# A nanobody against a Rhodovarius glyoxalase-family protein

The starting nanobody laid its CDR3 loop across the strands of a Rhodovarius glyoxalase/bleomycin resistance/dioxygenase family protein, with CDR1 and CDR2 alongside. Nothing was measured in a laboratory; every structure and outcome was computed.

Target: MIGSHITFLYAENPAPCWDFYEGVLGLALARDQGRVRIYAMPGGGYLGVCQARAPRLAPMERQEGSVMLTLVVDDVPAWHARLAAHGPSPVMLSEAFRIEHFFLQDPAGHVVEVQRFLEPLP

Starting binder: QVQLVESGGGSVQAGGSLRLSCAASGSTYSGPIMAWFRQAPGKGREGVAVINGSTTYSDAVKGRFTISQDNAKNTLYLQMNSLKPEDTAMYYCAARVLIVEDPDSPPPKVKEYWGQGTQVTVSS

The two are predicted to dock like this:
């Protein structure tokens, strides 16, 4: 049985990201291993932010990667206002996907989506 | 399209100050990660300072350079104090932006834009 998951993000200089996820987003620090910090998600699972061991790949490759971090919240406009200093996109409604959402970049350039479902997931 | 135009470069003696400006124009997009890079002759391009909600500096400039921005004017600044001959380089403004074209077609596209550069020369 798969018991949980951890998603790792990598940054050459992770400290600004640690400040963002821990300080701005308020994620609970579950473990600090020096070059990596692991945050517990309130709904289960973990997010890790790790120092990259080698120079990171070109930003375009990371920006267009096959993985995107999506944070599910109760109040999208409130989070949009809270994140105003971090350059979020406008809040948008997708009737096709039944979500309210916006996007931003973390300090290392990872694309982050903040959304709620118009209908809760089972 | 986004255009970035740097200005404020020039020649100064060691210990002097310069303020670089980067004016952004063109299509509207989500608030970017803005940065200054520099390239000295015969060397690779290196990051100097980044701003996105907070500021980050390379070790070489920390305490001497200050990045700031005026979002209402779409202008990025680099205040350079206590300049050293080692700071001699072409300085580039860069922006990494999100393009959200259709709320029903995630994910957003990410694009990078670069200015043409402005020369900073510091004599000993």
């Amino acid at each position: 049985m798969i018991g949980s998951h951890i998603t790792f993000l990598y940054a050459e200089n992770p400290a600004p990201c640690w400040d963002f996820y821990e300080g701005v987003l308020g994620l609970a620090l579950a473990r600090d291993q020096g070059r990596v910090r692991i945050y517990a998600m309130p709904g289960g699972g973990y997010l890790g932010v790790c120092q990259a061991r080698a120079p990171r790949l070109a930003p375009m490759e990371r920006q267009e990667g096959s993985v995107m971090l999506t944070l599910v919240v109760d109040d999208v406009p409130a989070w949009h206002a809270r994140l105003a200093a971090h350059g979020p996109s406008p809040v948008m409604l997708s009737e096709a996907f039944r979500i309210e959402h916006f996007f931003l970049q973390d300090p290392a350039g990872h694309v982050v989506e903040v959304q709620r479902f118009l209908e809760p997931l089972p | 399209q986004v255009q970035l135009v740097e200005s404020g470069g020039g020649s100064v003696q060691a210990g002097g100050s310069l303020r670089l400006s980067c004016a952004a124009s063109g299509s509207t997009y989500s608030g970017p990660i803005m940065a200054w890079f520099r390239q000295a002759p015969g060397k690779g391009r290196e990051g100097v300072a980044v701003i996105n909600g907070s500021t980050t500096y390379s070790d070489a400039v920390k305490g001497r350079f200050t990045i700031s921005q005026d979002n209402a004017k779409n202008t990025l600044y680099l205040q350079m104090n206590s300049l050293k001959p080692e700071d001699t380089a072409m300085y580039y403004c860069a922006a990494r932006v999100l393009i959200v074209e259709d709320p029903d077609s995630p994910p957003p596209k990410v694009k990078e834009y670069w200015g043409q550069g402005t020369q900073v020369t510091v004599s000993s």

Numbering ran sequentially along each chain, without an antibody scheme. Changed residues were always the binder's, and their contact partners the target's.

## The loops around target Gln105

The first mutant put histidine in place of Asn52, which hydrogen-bonded to the backbone of target Gln105 and Asp106, and arginine in place of Pro106, which lay against Phe97. The pair amounted to a predicted upgrade in binding and became the parent, the base for subsequent changes. His52 kept the Gln105 bond and met His86. Arg106 added Ile99 packing, a Gln115 hydrogen bond and a Glu113 salt bridge, plausibly suiting a greasy patch with an acidic edge.

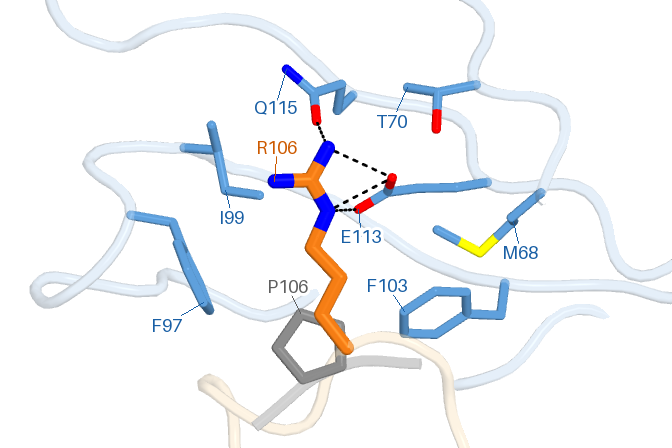
Arginine in place of Pro106 near target Phe97, Ile99 and Glu113, with the old side chain gray, the new orange and target residues blue. These views use one predicted model apiece and draw its polar contacts as dashes; the text goes by what most predictions agree on, which may be fewer bonds.

Next came valine in place of Ile33, which touched target Pro59 and Gln105, and tyrosine in place of Asp104, which hydrogen-bonded to Ser94 and rested on Ala96. This binder was predicted to underperform the parent badly. No reliable pose emerged to explain why.

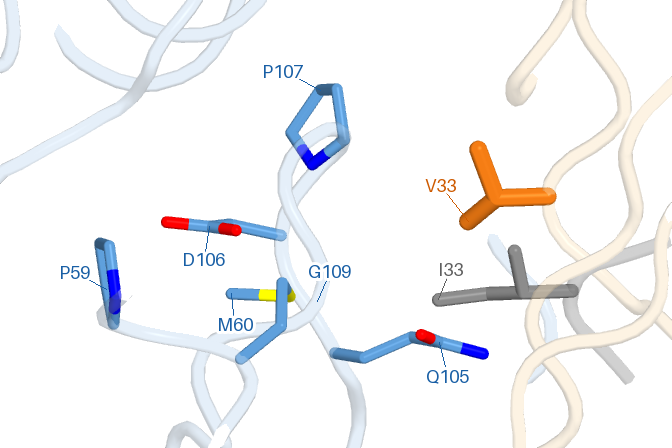
Valine in place of Ile33, with target Pro59 and Gln105.

Asparagine in place of Ser30, which grazed target Gly87 through Ser89, accompanied phenylalanine in place of Ser54, which brushed Pro16. Predicted binding appeared unaffected. Asn30 stayed peripheral, while the ring settled against Asp19, Phe20, Val24, His86 and Pro107 without evident benefit.

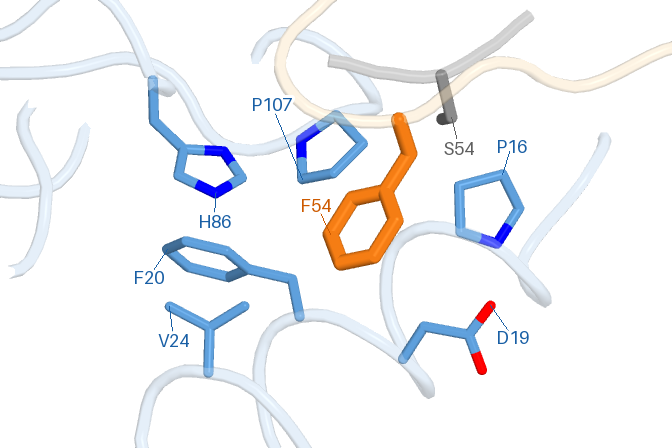
Phenylalanine in place of Ser54, with target Phe20, Val24 and His86.

Tyrosine in place of Asp104, the partner of target Ser94, returned with leucine in place of Arg96, which hydrogen-bonded to Gln105 and the backbone of Pro59 and Gly109. The modelled interface was far less stable, with no trustworthy pose. Leucine could not supply arginine's side-chain bonds, but Tyr104, common to both collapses, was also suspect.

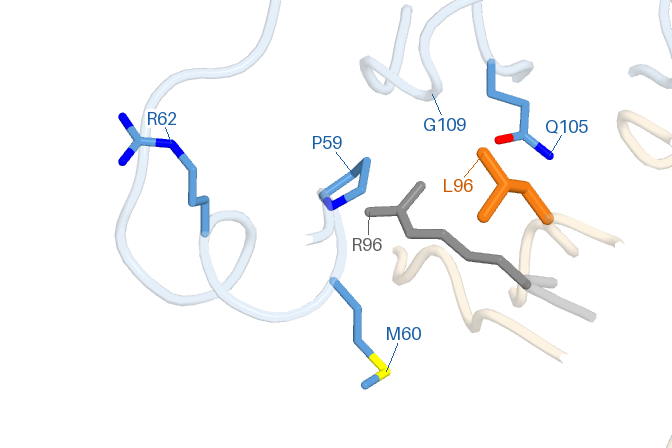
Leucine in place of Arg96, with target Pro59, Gln105 and Gly109.

Serine in place of Tyr29, which had no steady contact, came with methionine in place of Ile33, beside target Pro59 and Gln105. This counted as a predicted upgrade and became the parent. Ser29 merely skimmed Pro88 through Pro90; Met33 reached Gln105, Pro107 and Gly109, perhaps helped by its flexibility.

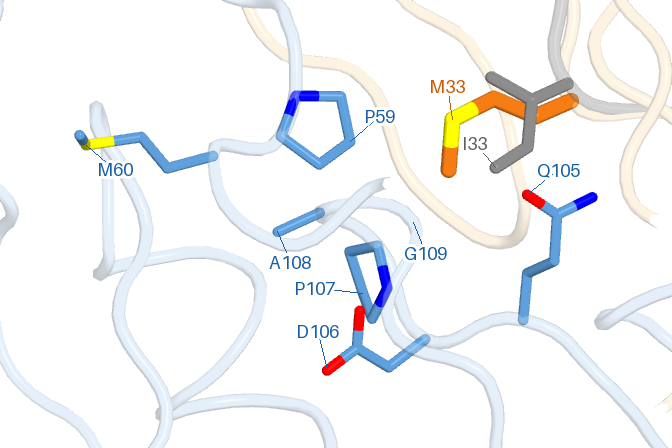
Methionine in place of Ile33, with target Gln105, Pro107 and Gly109.

## CDR3 and the target's strands

Serine in place of Pro103, which lay on target Met92 and bonded through its backbone to His101, joined valine in place of Ser105, which grazed His101 and Phe103. The mutant matched the parent in predicted binding. Ser103 kept both contacts and added Leu93 and Ser94, suggesting proline was dispensable; Val105 remained marginal.

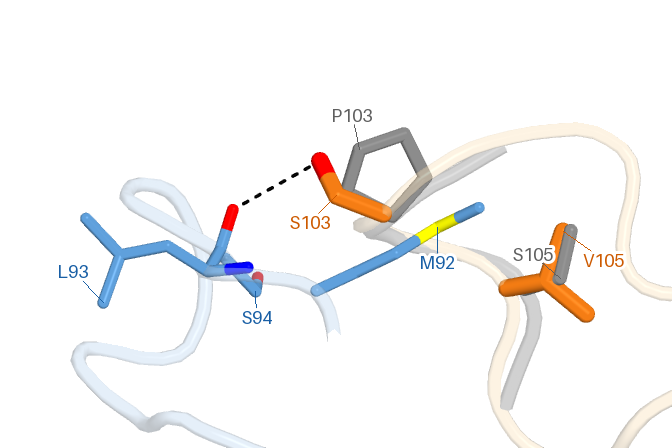
Serine in place of Pro103 and valine in place of Ser105, with target Met92, Leu93 and Ser94.

Leucine in place of Ser54, near target Pro16 and Pro107, was paired with leucine in place of Arg106, which bridged to Glu113 and bonded to Gln115. Modelled binding appeared diminished. Leu54 met Asp19 and Phe20, and Leu106 still covered Phe97 and Phe103, but the lost polar bonds probably mattered more.

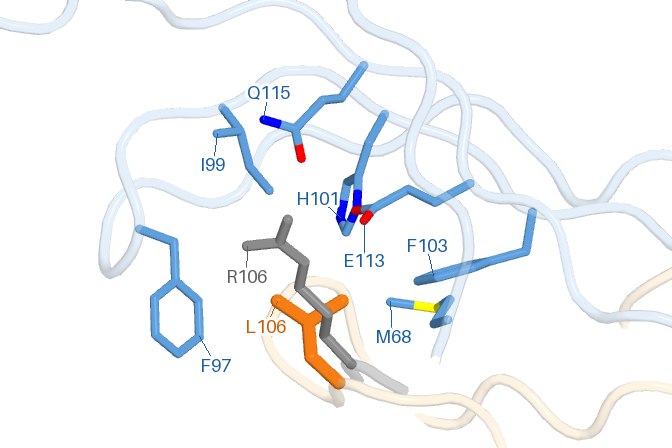
Leucine in place of Arg106, with target Phe97, Phe103 and Glu113.

Another mutant carried isoleucine in place of Leu98, which sat on target Phe103, Leu104, Gln105 and Val111, and asparagine in place of Asp104, bonded to Ser94. The computed interface was about as stable as before. Ile98 kept all but Val111, and Asn104 preserved the bond, suggesting charge was unnecessary there.

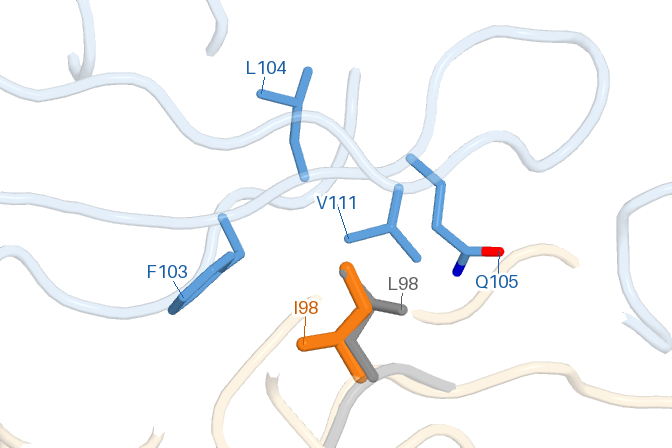
Isoleucine in place of Leu98, with target Phe103, Leu104, Gln105 and Val111.

Alanine in place of Leu98, on that same patch, came with threonine in place of Pro107, which brushed target Gly65 and Met68. The result was a large predicted downgrade. Ala98 scarcely reached Gln105, Thr107 made only glancing contact, and binder Arg106 lost packing on Ile99, Phe103 and Glu113. Removing hydrophobic bulk probably undermined the loop's seating.

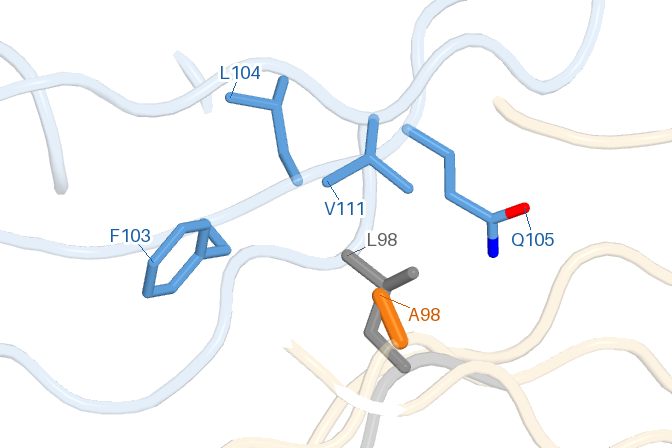
Alanine in place of Leu98, with target Phe103, Gln105 and Val111.

Valine in place of Ser105, near target His101 and Phe103, reappeared with isoleucine in place of Glu112, which grazed Arg62. This binder was predicted to outbind the parent and succeeded it. Val105 still made little contact, whereas Ile112 packed against Met60, making that nonpolar pairing the likelier cause.

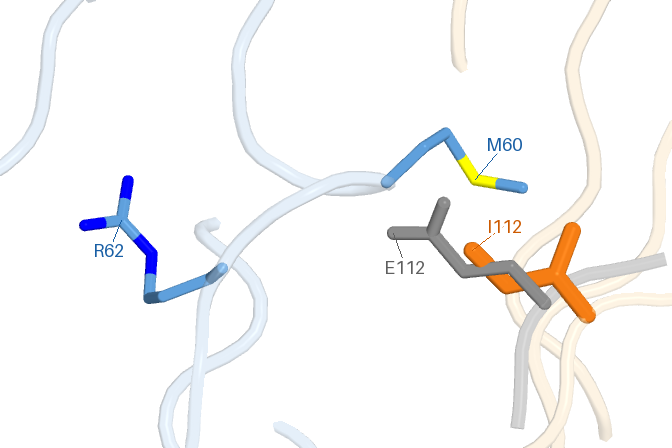
Isoleucine in place of Glu112, with target Met60 and Arg62.

## CDR1, CDR2 and the neighboring CDR3 residues

Phenylalanine in place of Met33, which touched target Pro59, Met60 and Pro107, accompanied glycine in place of Asp104, which held Ser94 and Ala96. Predicted binding appeared weakened. The ring found Gln105, Asp106 and Gly109 but left Met60, while Gly104 traded the Ser94 bond for a backbone bond to His101. Either loss could have been responsible.

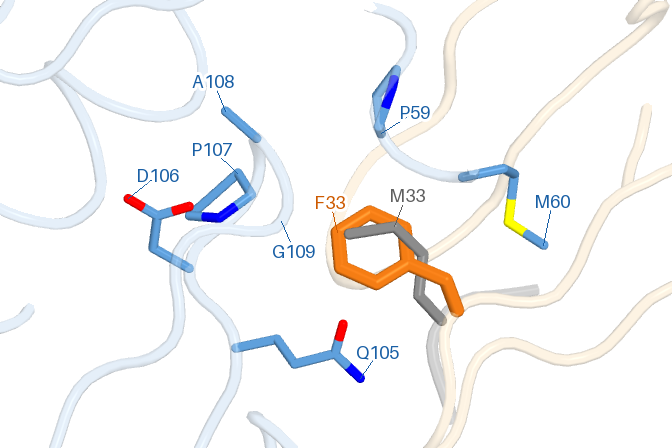
Phenylalanine in place of Met33, with target Pro59, Met60 and Pro107.

Tyrosine in place of Ser29, near target Pro88 through Pro90, joined aspartate in place of His52, which packed against His86 and Gln105 and bonded to their backbone. The modelled interface was less stable. Tyr29 stayed peripheral and Asp52 lost the bonds, plausibly because a carboxylate cannot donate to backbone carbonyls.

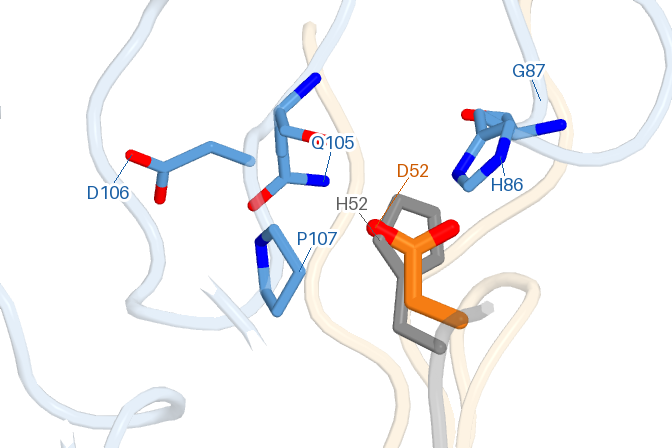
Aspartate in place of His52, with target His86, Gln105 and Asp106.

Glutamine in place of Ser54, beside target Pro16 and Pro107, came with asparagine in place of Pro108, which rested on Phe103 and Val111. This was a predicted downgrade. Gln54 bonded to His86, but Asn108 made no steady contact, probably leaving the hydrophobic patch less covered.

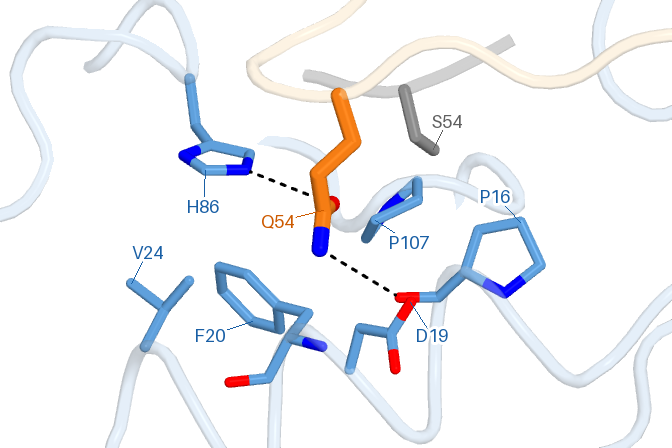
Glutamine in place of Ser54, with target Pro16, His86 and Pro107.

Asparagine in place of Gly31, which shared a backbone hydrogen bond with target Gly87, accompanied threonine in place of His52, bonded to His86 and Gln105. The mutant fell short of the parent in predicted binding. Asn31 only packed on Gly87 and Thr52 on Pro107, so lost hydrogen bonds at either site offered an explanation.

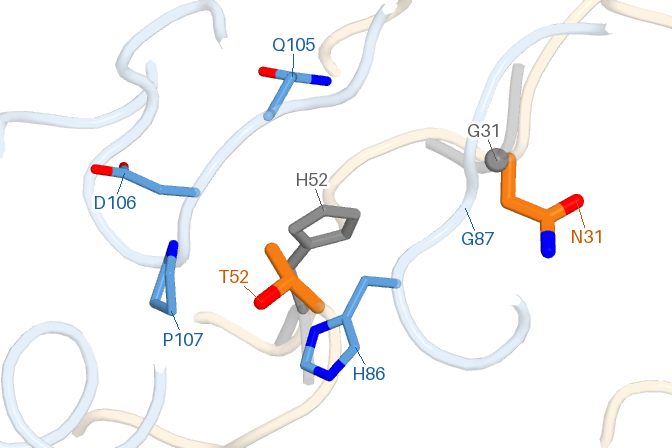
Threonine in place of His52 and asparagine in place of Gly31, with target His86, Gly87 and Gln105.

Glycine in place of Ser54, which brushed target Pro16 and Pro107, was combined with glycine in place of Ala94, which grazed Met60. Computed binding appeared enhanced, and this mutant became the parent. Neither glycine gained contacts, but binder Met33 reached Ala108 and binder Val50 reached Pro59, while binder His52 lost its His86 packing. A small reseating was possible, though the contacts left the cause unclear.

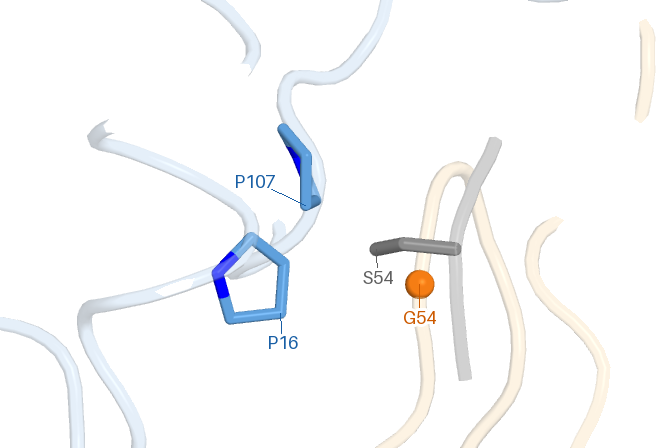
Glycine in place of Ser54, with target Pro16 and Pro107.

## The CDR3 arginines and the flanks

Glutamate in place of Asp102, barely against target Met92, joined glycine in place of Arg106, which covered Phe97, Ile99 and Phe103 and bridged to Glu113. The predicted interface was less stable. Glu102 remained marginal and Gly106 only grazed Phe103, implicating the missing arginine.

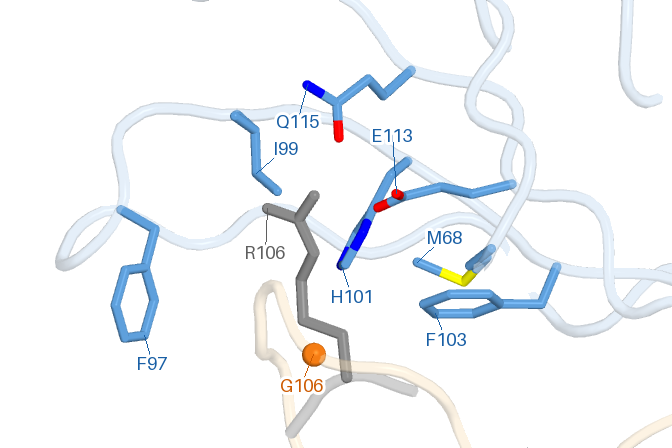
Glycine in place of Arg106, with target Phe97, Ile99, Phe103 and Glu113.

Isoleucine in place of Arg96, which bonded to target Gln105 and the backbone of Met60, Arg62 and Gly109, came with leucine in place of Arg106, the partner of Glu113. Together they were a severe predicted downgrade. Ile96 retained only its backbone bond to Gln105; Leu106 kept Phe97 and Phe103 without the salt bridge. The drop exceeded that of the earlier Leu106 mutant, suggesting Arg96 mattered too.

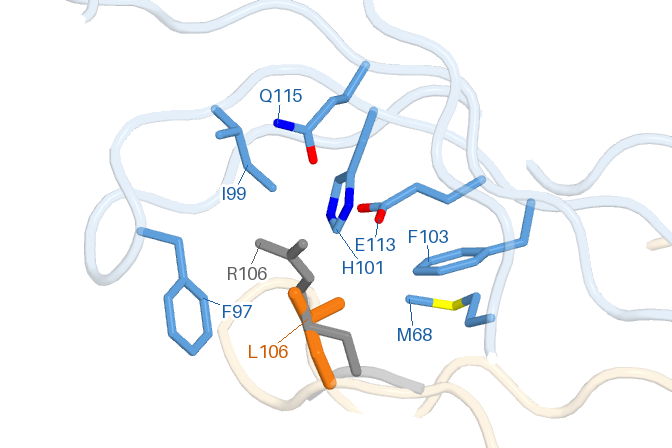
Leucine in place of Arg106, with target Phe97, Phe103 and Glu113.

Serine in place of Gly54, near target Pro16, accompanied glutamate in place of Ile112, which lay on Met60. This binder was predicted to trail the parent. Ser54 touched little, Glu112 had no steady partner, and binder Met33 slipped off Pro59 and Met60, consistent with that patch preferring nonpolar cover.

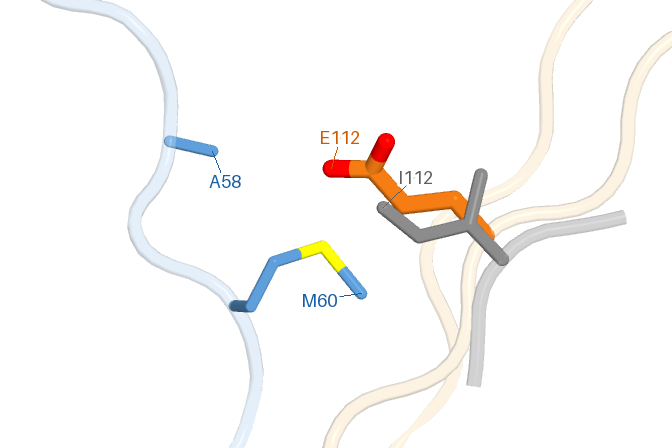
Glutamate in place of Ile112, with target Ala58 and Met60.

## The whole interface

The best design was the double-glycine parent, predicted to bind far better than the start, in a confidently modelled pose. It carried Ser29, Met33, His52, Gly54, Gly94, Val105, Arg106 and Ile112.

Final binder: QVQLVESGGGSVQAGGSLRLSCAASGSTSSGPMMAWFRQAPGKGREGVAVIHGGTTYSDAVKGRFTISQDNAKNTLYLQMNSLKPEDTAMYYCGARVLIVEDPDVRPPKVKIYWGQGTQVTVSS

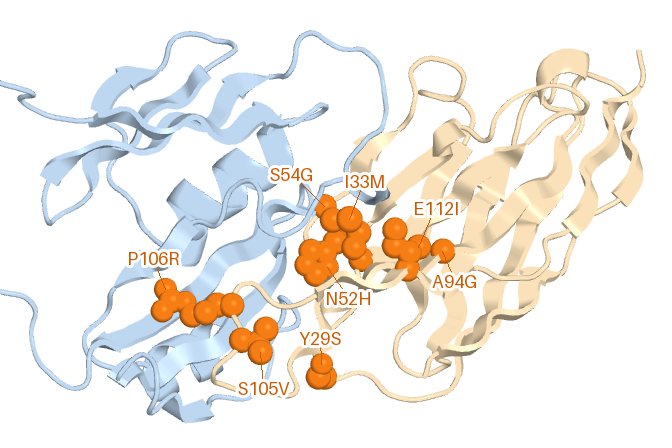
The final complex, with the target pale blue, the binder pale orange and side chains differing from the start as orange spheres.

Because changes came in pairs, individual roles remained inferences. The predictions favored arginine at binder position 96 for target Gln105 and nearby backbone, and at 106 for Glu113 and its hydrophobic neighbors. Target Phe103 and Val111 suited leucine at binder 98, with isoleucine tolerated, and proline at 108. Target Met60 suited nonpolar cover from binder Met33 and Ile112. Backbone bonding favored binder His52 and Gly31, and target Ser94 accepted aspartate or asparagine at binder 104.

The predictions argued against replacing either arginine with a nonpolar residue, shrinking Leu98, putting tyrosine or glycine at 104, or using aspartate or threonine at 52. Bulk at binder 54 added contacts without evident gain; the best design carried glycine there.